Designing an antibody Fv against the exodeoxyribonuclease 7 small subunit

One arginine, set between pairs of glutamates on a helix, marks this largely acidic site on the exodeoxyribonuclease 7 small subunit from Bacillota. Nothing here is measured in a lab: structures and outcomes alike are computed.

Target: MKKGMTFEESIARLEEIVAALDEEALSLEEGLKLYEEGVKLADACGKTLENARLKLETLSPQAQQPADGQKE

Starting Fv: VH: QVQLVQSGGGVVQPGRSLKLSCLASGYKFTSYAMNWVKQRPGRGLEWIGRILPISGIIHYNQDFKDRFTISRDKSKNTLYLQMNSLRPEDTAVYYCARLSVRSFSDWGQGTLVTVSS VL: DIQMTQSPSTLSASVGDRVTITCKASENIDDDLSWYQQKPGKAPKLLIYGASKLQTGVPSRFSGSGSGTDFTLTISSLQPDDFATYYCGQYDPLSWTFGQGTKVEVK

Predicted complex (target, then binder):
Amino acid sequence: MKKGMTFEESIARLEEIVAALDEEALSLEEGLKLYEEGVKLADACGKTLENARLKLETLSPQAQQPADGQKE
Amino acid sequence: QVQLVQSGGGVVQPGRSLKLSCLASGYKFTSYAMNWVKQRPGRGLEWIGRILPISGIIHYNQDFKDRFTISRDKSKNTLYLQMNSLRPEDTAVYYCARLSVRSFSDWGQGTLVTVSS
Amino acid sequence: DIQMTQSPSTLSASVGDRVTITCKASENIDDDLSWYQQKPGKAPKLLIYGASKLQTGVPSRFSGSGSGTDFTLTISSLQPDDFATYYCGQYDPLSWTFGQGTKVEVK
Repeated sequence: MKKGMTFEESIARLEEIVAALDEEALSLEEGLKLYEEGVKLADACGKTLENARLKLETLSPQAQQPADGQKE
Repeated sequence: QVQLVQSGGGVVQPGRSLKLSCLASGYKFTSYAMNWVKQRPGRGLEWIGRILPISGIIHYNQDFKDRFTISRDKSKNTLYLQMNSLRPEDTAVYYCARLSVRSFSDWGQGTLVTVSS
Repeated sequence: DIQMTQSPSTLSASVGDRVTITCKASENIDDDLSWYQQKPGKAPKLLIYGASKLQTGVPSRFSGSGSGTDFTLTISSLQPDDFATYYCGQYDPLSWTFGQGTKVEVK
């Protein structure tokens, strides 16, 4: 399938989309196309960030504290 | 009505500099990435680089990064291409183009630059 | 970078002919391909975006197809106004690439 965009590529494109969606004269058709692309990119970026967060938690066991680690 | 009106070209000797201009109208200038594209005589289209709409971060084709600089003046709705240390192979028509929906939806009329000794 | 290869480089045709131009990407680009028409002394004009979607104001005799690596621009019945050079372009937010062009000229 299509080679995935890097995170940096996706963020750059999202900036373009967000800026374009703010334009008052944007047609409904153009707006829908940009919105669809933006949602897909935002979802992909969100998954990338979540995977990075989970990896950092694995490398830092303190972030995975047991639910019952309580002491008063 | 989207319009991109270009200016600043001409005939120059090798080693000199030129600054090309692209005046935009008919849309919110900061809502779209703006691009420069080169076309040598009898050759295809070659992307030079672009400036992002909000951050103003610029990305270049590596072939041009050392000698060409993209900039803009948001108050004048104008995109610029500064071309330094010009060489005969820089002889080309230079287009500015607006990026929309993964395509170049609007193009300037082109500016001819001729580098000749 | 992704390389775009068009064929043929030059095509001789008559008014009324069905014209087919191909563009091949060096790797999968899904539908991130656009087609442009350029007449001598003029700027390129967007015809097709998203591989198959017709830009507003472009005659319906133009159509695009393909996805992945192989793409086709078709002119169903060539008109006098269609003698021009055609380029495919591949979107990449950090790098754009174009095919080398296909000149459609009078037979």

HC and LC mark the binder's heavy and light chains, each numbered sequentially; residues without a prefix are the target's. Each variant is built on and compared with the baseline, the best design so far.

Variant 1. HC A33R in CDR-H1 comes with LC D30Y in CDR-L1. The starting design has no reliable pose, so neither old residue has assignable contacts. Note on this pair: predicted binding goes down. The pose remains uncertain, leaving no contacts to explain the drop, and both edits are discarded.

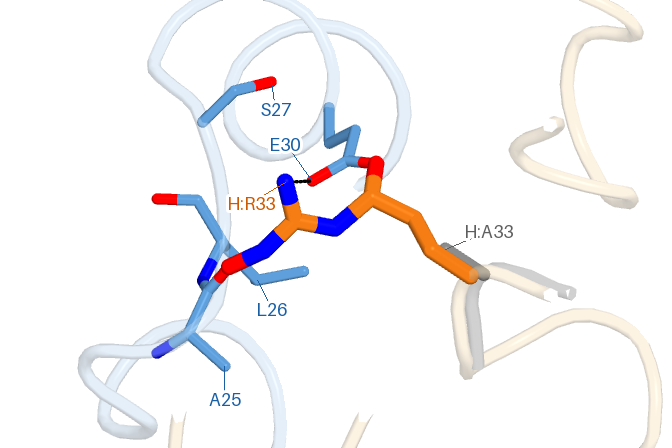
HC A33R near L26 and E30, with the old binder laid onto the new pose; old side chains are gray, new ones orange and target residues blue. Throughout, dashed lines are the polar contacts of just the one model drawn; a bond that most other predictions lack is treated as absent in the text.

Variant 2. HC V101A trims a CDR-H3 residue whose contacts are likewise unknown. If this edit is applied, binding is predicted to go up. A pose now emerges, although the alanine makes no steady contact. Perhaps the smaller side chain lets the loop settle. This becomes the baseline.

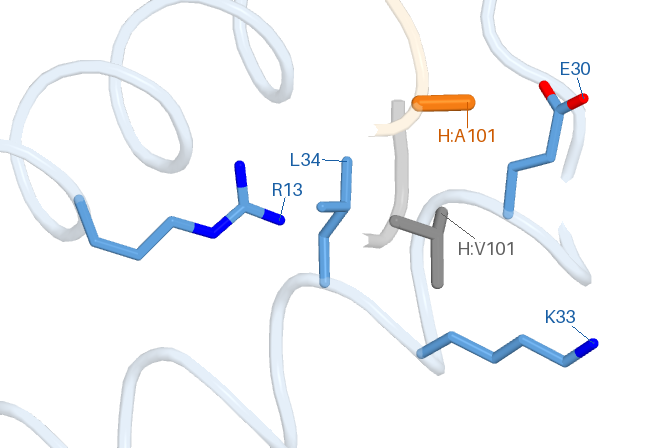
HC V101A with R13, E30, K33 and L34.

Variant 3. HC R50K and HC L52S alter CDR-H2, where the arginine forms a salt bridge with E16 and the leucine packs against A12 and E15. In silico, the pair should not appreciably alter affinity. Lysine keeps the bridge, while serine touches only A12. The pose shifts, trading contacts at A19 and D22 for packing at E8 and E16, which may even out. The baseline stays.

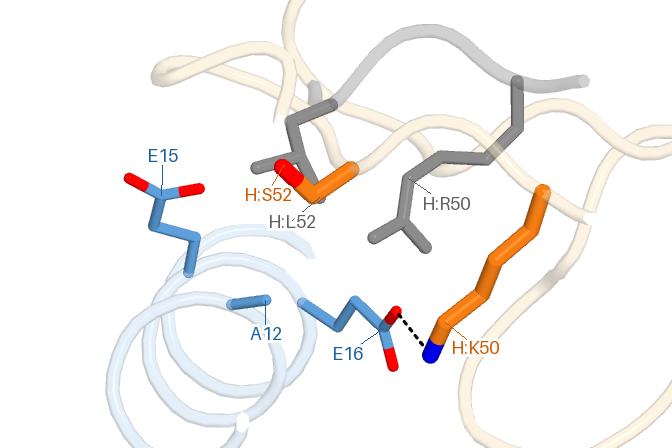
HC L52S and HC R50K with A12, E15 and E16.

Variant 4. HC S31L replaces a CDR-H1 serine that hydrogen-bonds to the A19 backbone, and HC R50Y replaces the arginine paired with E16. According to the structural model, these edits greatly decrease binding. No reliable pose remains. Leucine lacks the hydroxyl and tyrosine the charge, so either could be responsible. Neither is kept.

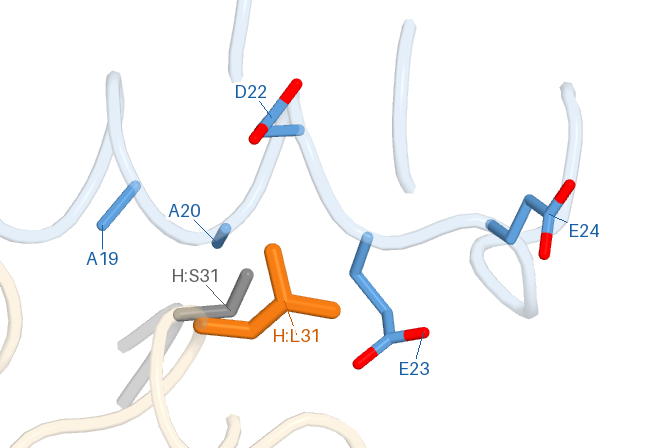
HC S31L near A19, A20 and E23, laid onto the earlier pose.

Variant 5. HC T30F changes a residue that grazes A19. HC R102Y changes a CDR-H3 arginine that packs against R13 despite their like charges. Note on these edits: predicted binding stays about level. Phenylalanine finds no steady partner, and tyrosine still lies against R13. LC D32 gains a salt bridge with K2 as HC R50 loses its bridge to E16, possibly an even exchange. The baseline stands.

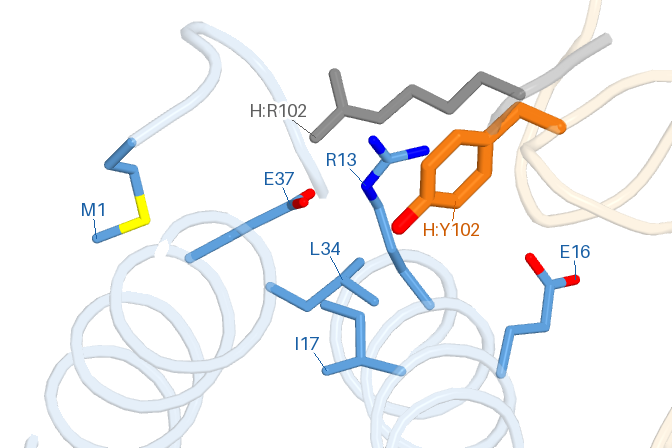
HC R102Y with R13, E16, L34 and E37.

Variant 6. HC R102K edits the same neighbor of R13, alongside LC W96F at a CDR-L3 position without steady contacts. If both are applied, predicted binding rises sharply. Lysine remains against R13 but adds a salt bridge with E37, a plausible source of the gain. Phenylalanine makes no steady contact, though an indirect contribution is possible. The HC R50 bridge disappears, so it seems dispensable. Both edits enter the baseline.

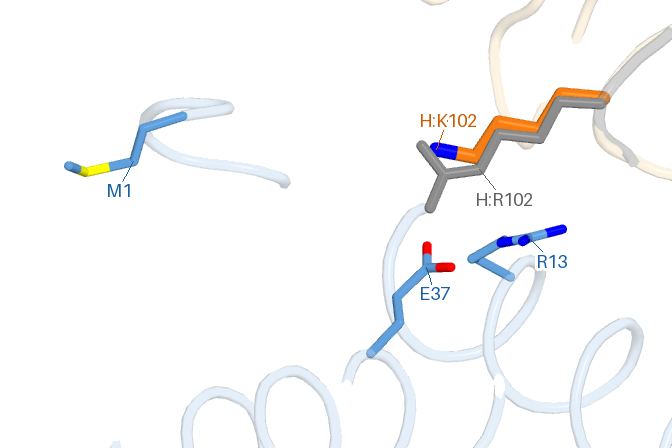
HC R102K with M1, R13 and E37.

Variant 7. HC P53N replaces a CDR-H2 proline resting on E15 and A19. LC Y91K replaces a CDR-L3 tyrosine that packs against and hydrogen-bonds to E16. In silico, the pair should lower affinity substantially. Lysine forms a salt bridge with E16 but sits near positive R13; asparagine makes a backbone hydrogen bond to E15. CDR-H1 gains contacts at E23 and E24, but the heavy chain loses its hold on A19 and D22. Those losses or the repulsion may outweigh the new bonds. Both edits are dropped.

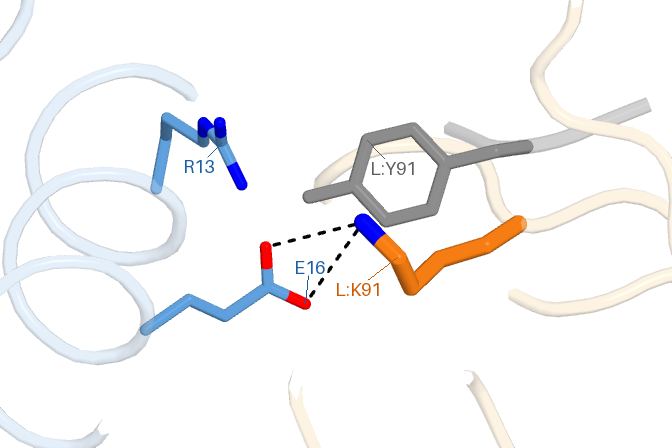
LC Y91K with R13 and E16.

Variant 8. HC I54F changes a CDR-H2 residue that packs against E15, V18 and A19 and bonds to E15 through its backbone. LC Y91F removes the hydroxyl at E16. According to the structural model, binding decreases steeply. The pose becomes unreliable, perhaps through crowding on the helix, the missing hydroxyl, or both. The baseline is unchanged.

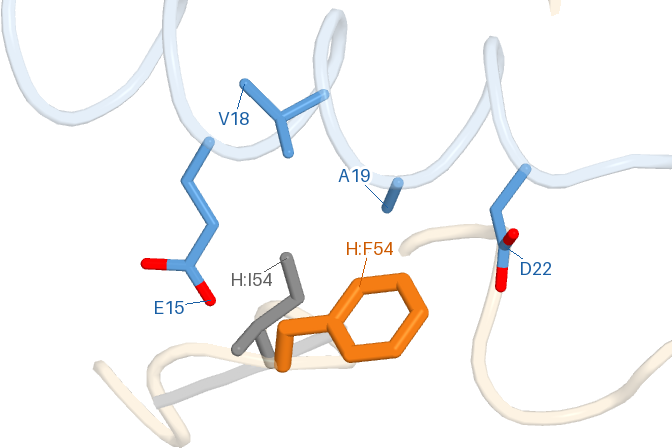
HC I54F near E15, V18 and A19, laid onto the earlier pose.

Variant 9. LC P93Y alone replaces a CDR-L3 proline lying against E9 and R13. Note on this edit: predicted binding falls a long way. The binder adopts a different pose, with tyrosine touching M5, E37 and L41 and hydrogen-bonding to E37. The original fit probably depends on proline's compact, rigid ring, and the proline stays.

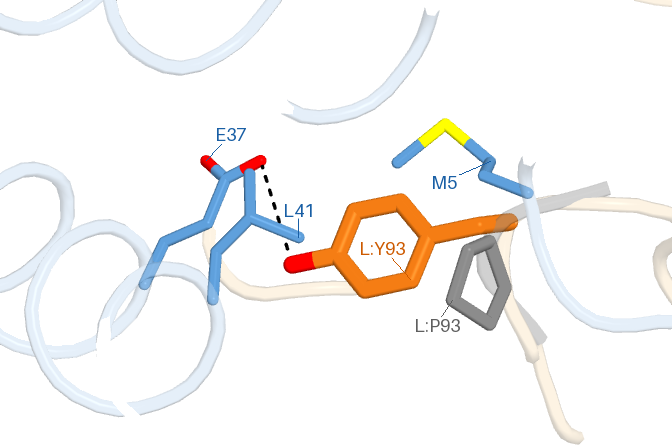
LC P93Y with M5, E37 and L41, the old binder laid onto the new pose.

Variant 10. LC D32E lengthens the CDR-L1 aspartate paired with K2, and LC L94G removes a side chain packed against E8 and E9. If these edits are applied, binding is expected to drop sharply. In the resulting, different pose, glutamate has no steady partner and glycine merely brushes M5. Altered reach, lost packing or a looser loop could each contribute. Neither edit is retained.

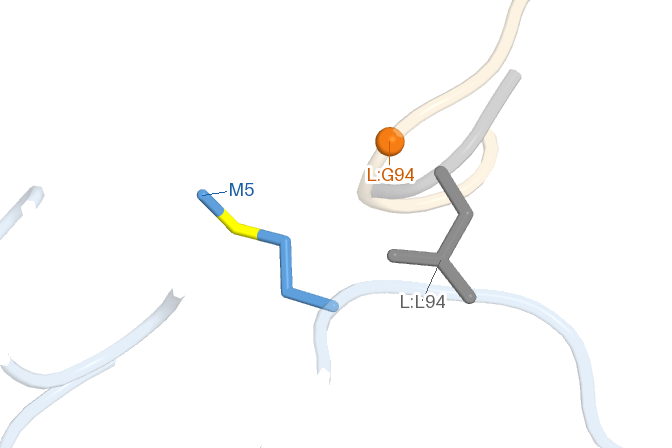
LC L94G with M5, the old binder laid onto the new pose.

Variant 11. HC I54F again replaces the isoleucine on E15, V18 and A19, now with LC Y91N at the E16 contact. In silico, this should lower affinity greatly. No dependable pose forms. Asparagine can hydrogen-bond but lacks tyrosine's reach and ring; still, as in variant 8, HC I54F could account for the loss. The baseline holds.

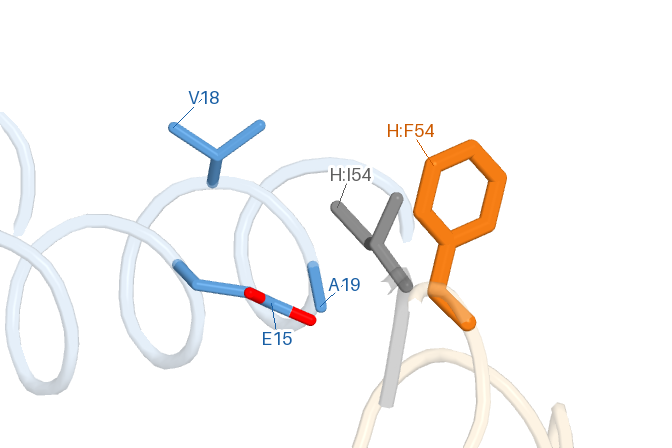
HC I54F near E15, V18 and A19, laid onto the earlier pose.

Variant 12. HC T30N changes the threonine grazing A19. HC S31Y changes the serine bonded to the A19 backbone and, backbone to backbone, to A20. According to the structural model, the pair strongly decreases binding. The pose is again unreliable. Together with variant 4, this suggests little room at HC 31, though neither variant isolates it. Both edits are set aside.

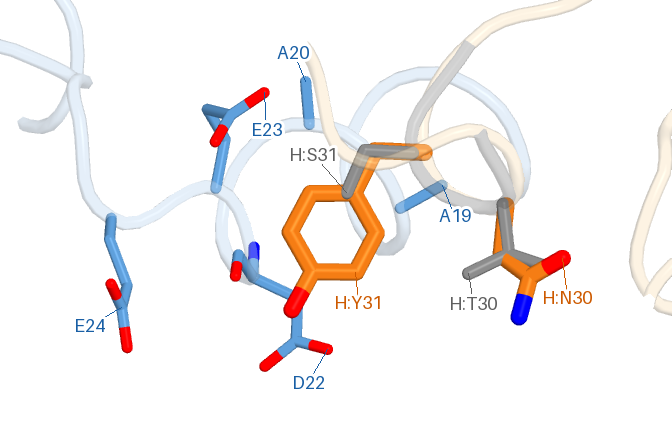
HC S31Y and HC T30N near A19, A20 and E23, laid onto the earlier pose.

Variant 13. HC Y32I replaces a CDR-H1 tyrosine that packs against and hydrogen-bonds to E23; HC L52F enlarges the leucine on A12 and E15. Note on this pair: predicted binding goes far down. Isoleucine touches E23 without the hydrogen bond, and phenylalanine lies against E15 and E16. HC S31 loses its bond to A19 and HC P53 its packing, suggesting that the larger ring displaces neighbors. Neither is adopted.

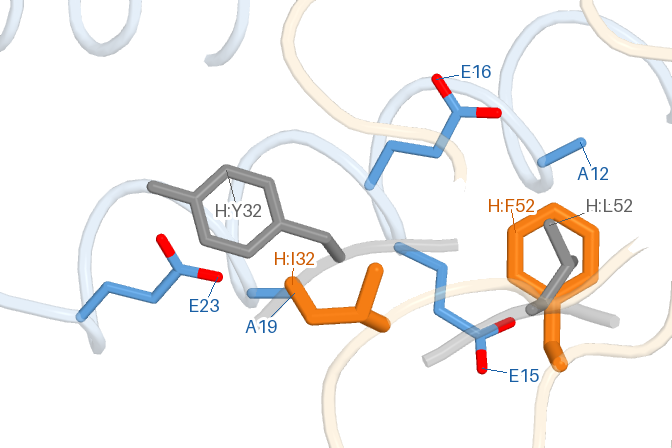
HC L52F and HC Y32I with A12, E15, E16 and E23.

Variant 14. HC Y32H edits the same partner of E23, alongside HC S100R at a CDR-H3 serine without steady contacts. If both are applied, predicted binding goes up. Histidine preserves the packing and hydrogen bond, while arginine forms salt bridges with E23 and E30. HC S31 exchanges its A19 bond for packing against E23. A long cation between two carboxylates plausibly helps, though the edits are not tested separately. Both join the baseline.

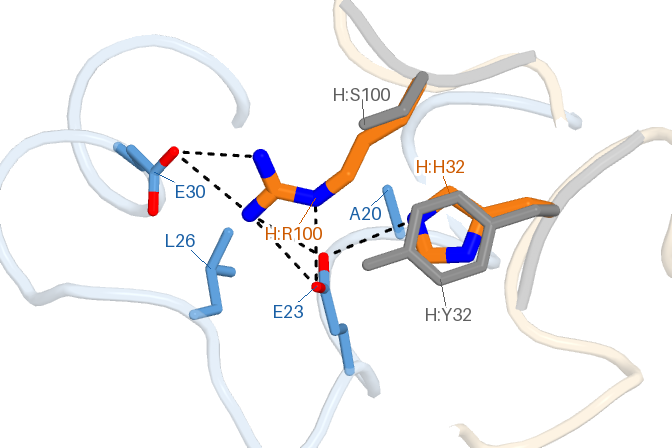
HC Y32H and HC S100R with A20, E23, L26 and E30.

Variant 15. HC T30L changes the light contact with A19, and HC K102P replaces the lysine that touches R13 and pairs with E37. In silico, these edits should lower affinity. Leucine still only grazes A19, and proline makes no steady contact. HC S31 gains a hydrogen bond to E23, but HC R100 loses its bridge there. The two missing salt bridges probably explain the decline, and the baseline stays.

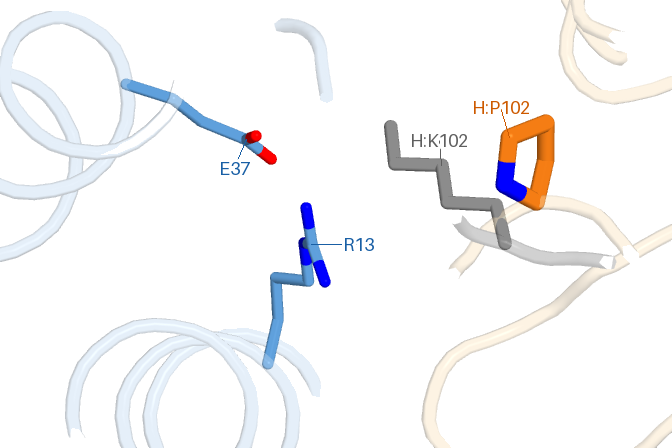
HC K102P with R13 and E37.

The best design is variant 14, carrying HC Y32H, S100R, V101A and R102K plus LC W96F. It has a confidently modelled interface and is predicted to bind far better than the start.

Final Fv: VH: QVQLVQSGGGVVQPGRSLKLSCLASGYKFTSHAMNWVKQRPGRGLEWIGRILPISGIIHYNQDFKDRFTISRDKSKNTLYLQMNSLRPEDTAVYYCARLRAKSFSDWGQGTLVTVSS VL: DIQMTQSPSTLSASVGDRVTITCKASENIDDDLSWYQQKPGKAPKLLIYGASKLQTGVPSRFSGSGSGTDFTLTISSLQPDDFATYYCGQYDPLSFTFGQGTKVEVK

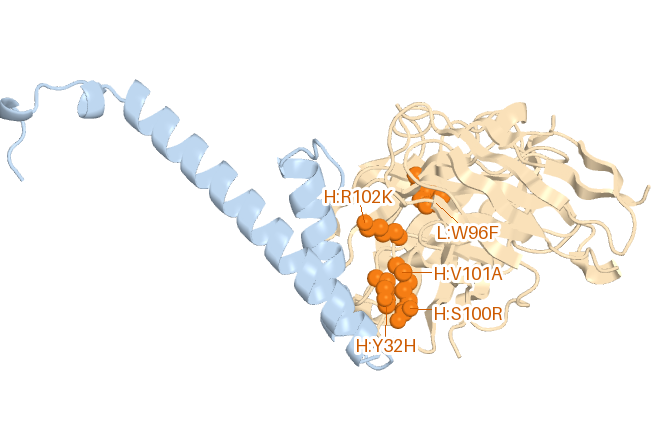
The final complex, with the target pale blue, the binder pale orange and side chains that differ from the start as orange spheres.

The predictions favor cations that reach the target's carboxylates: HC R100 at E23 and E30, HC K102 at E37, and HC K28 at D22. They favor a small residue at HC 101, hydrogen-bonding rings at HC 32 and LC 91 for E23 and E16, and aspartate at LC 32 for K2. Compact nonpolar side chains cover the helix: HC L52, P53 and I54 from A12 to A19, and LC P93 and L94 around E8, E9 and R13. The predictions argue against added bulk at LC 93 and, less certainly because those edits come in pairs, at HC 31, 52 and 54. They also caution against trading established packing for a new salt bridge beside R13.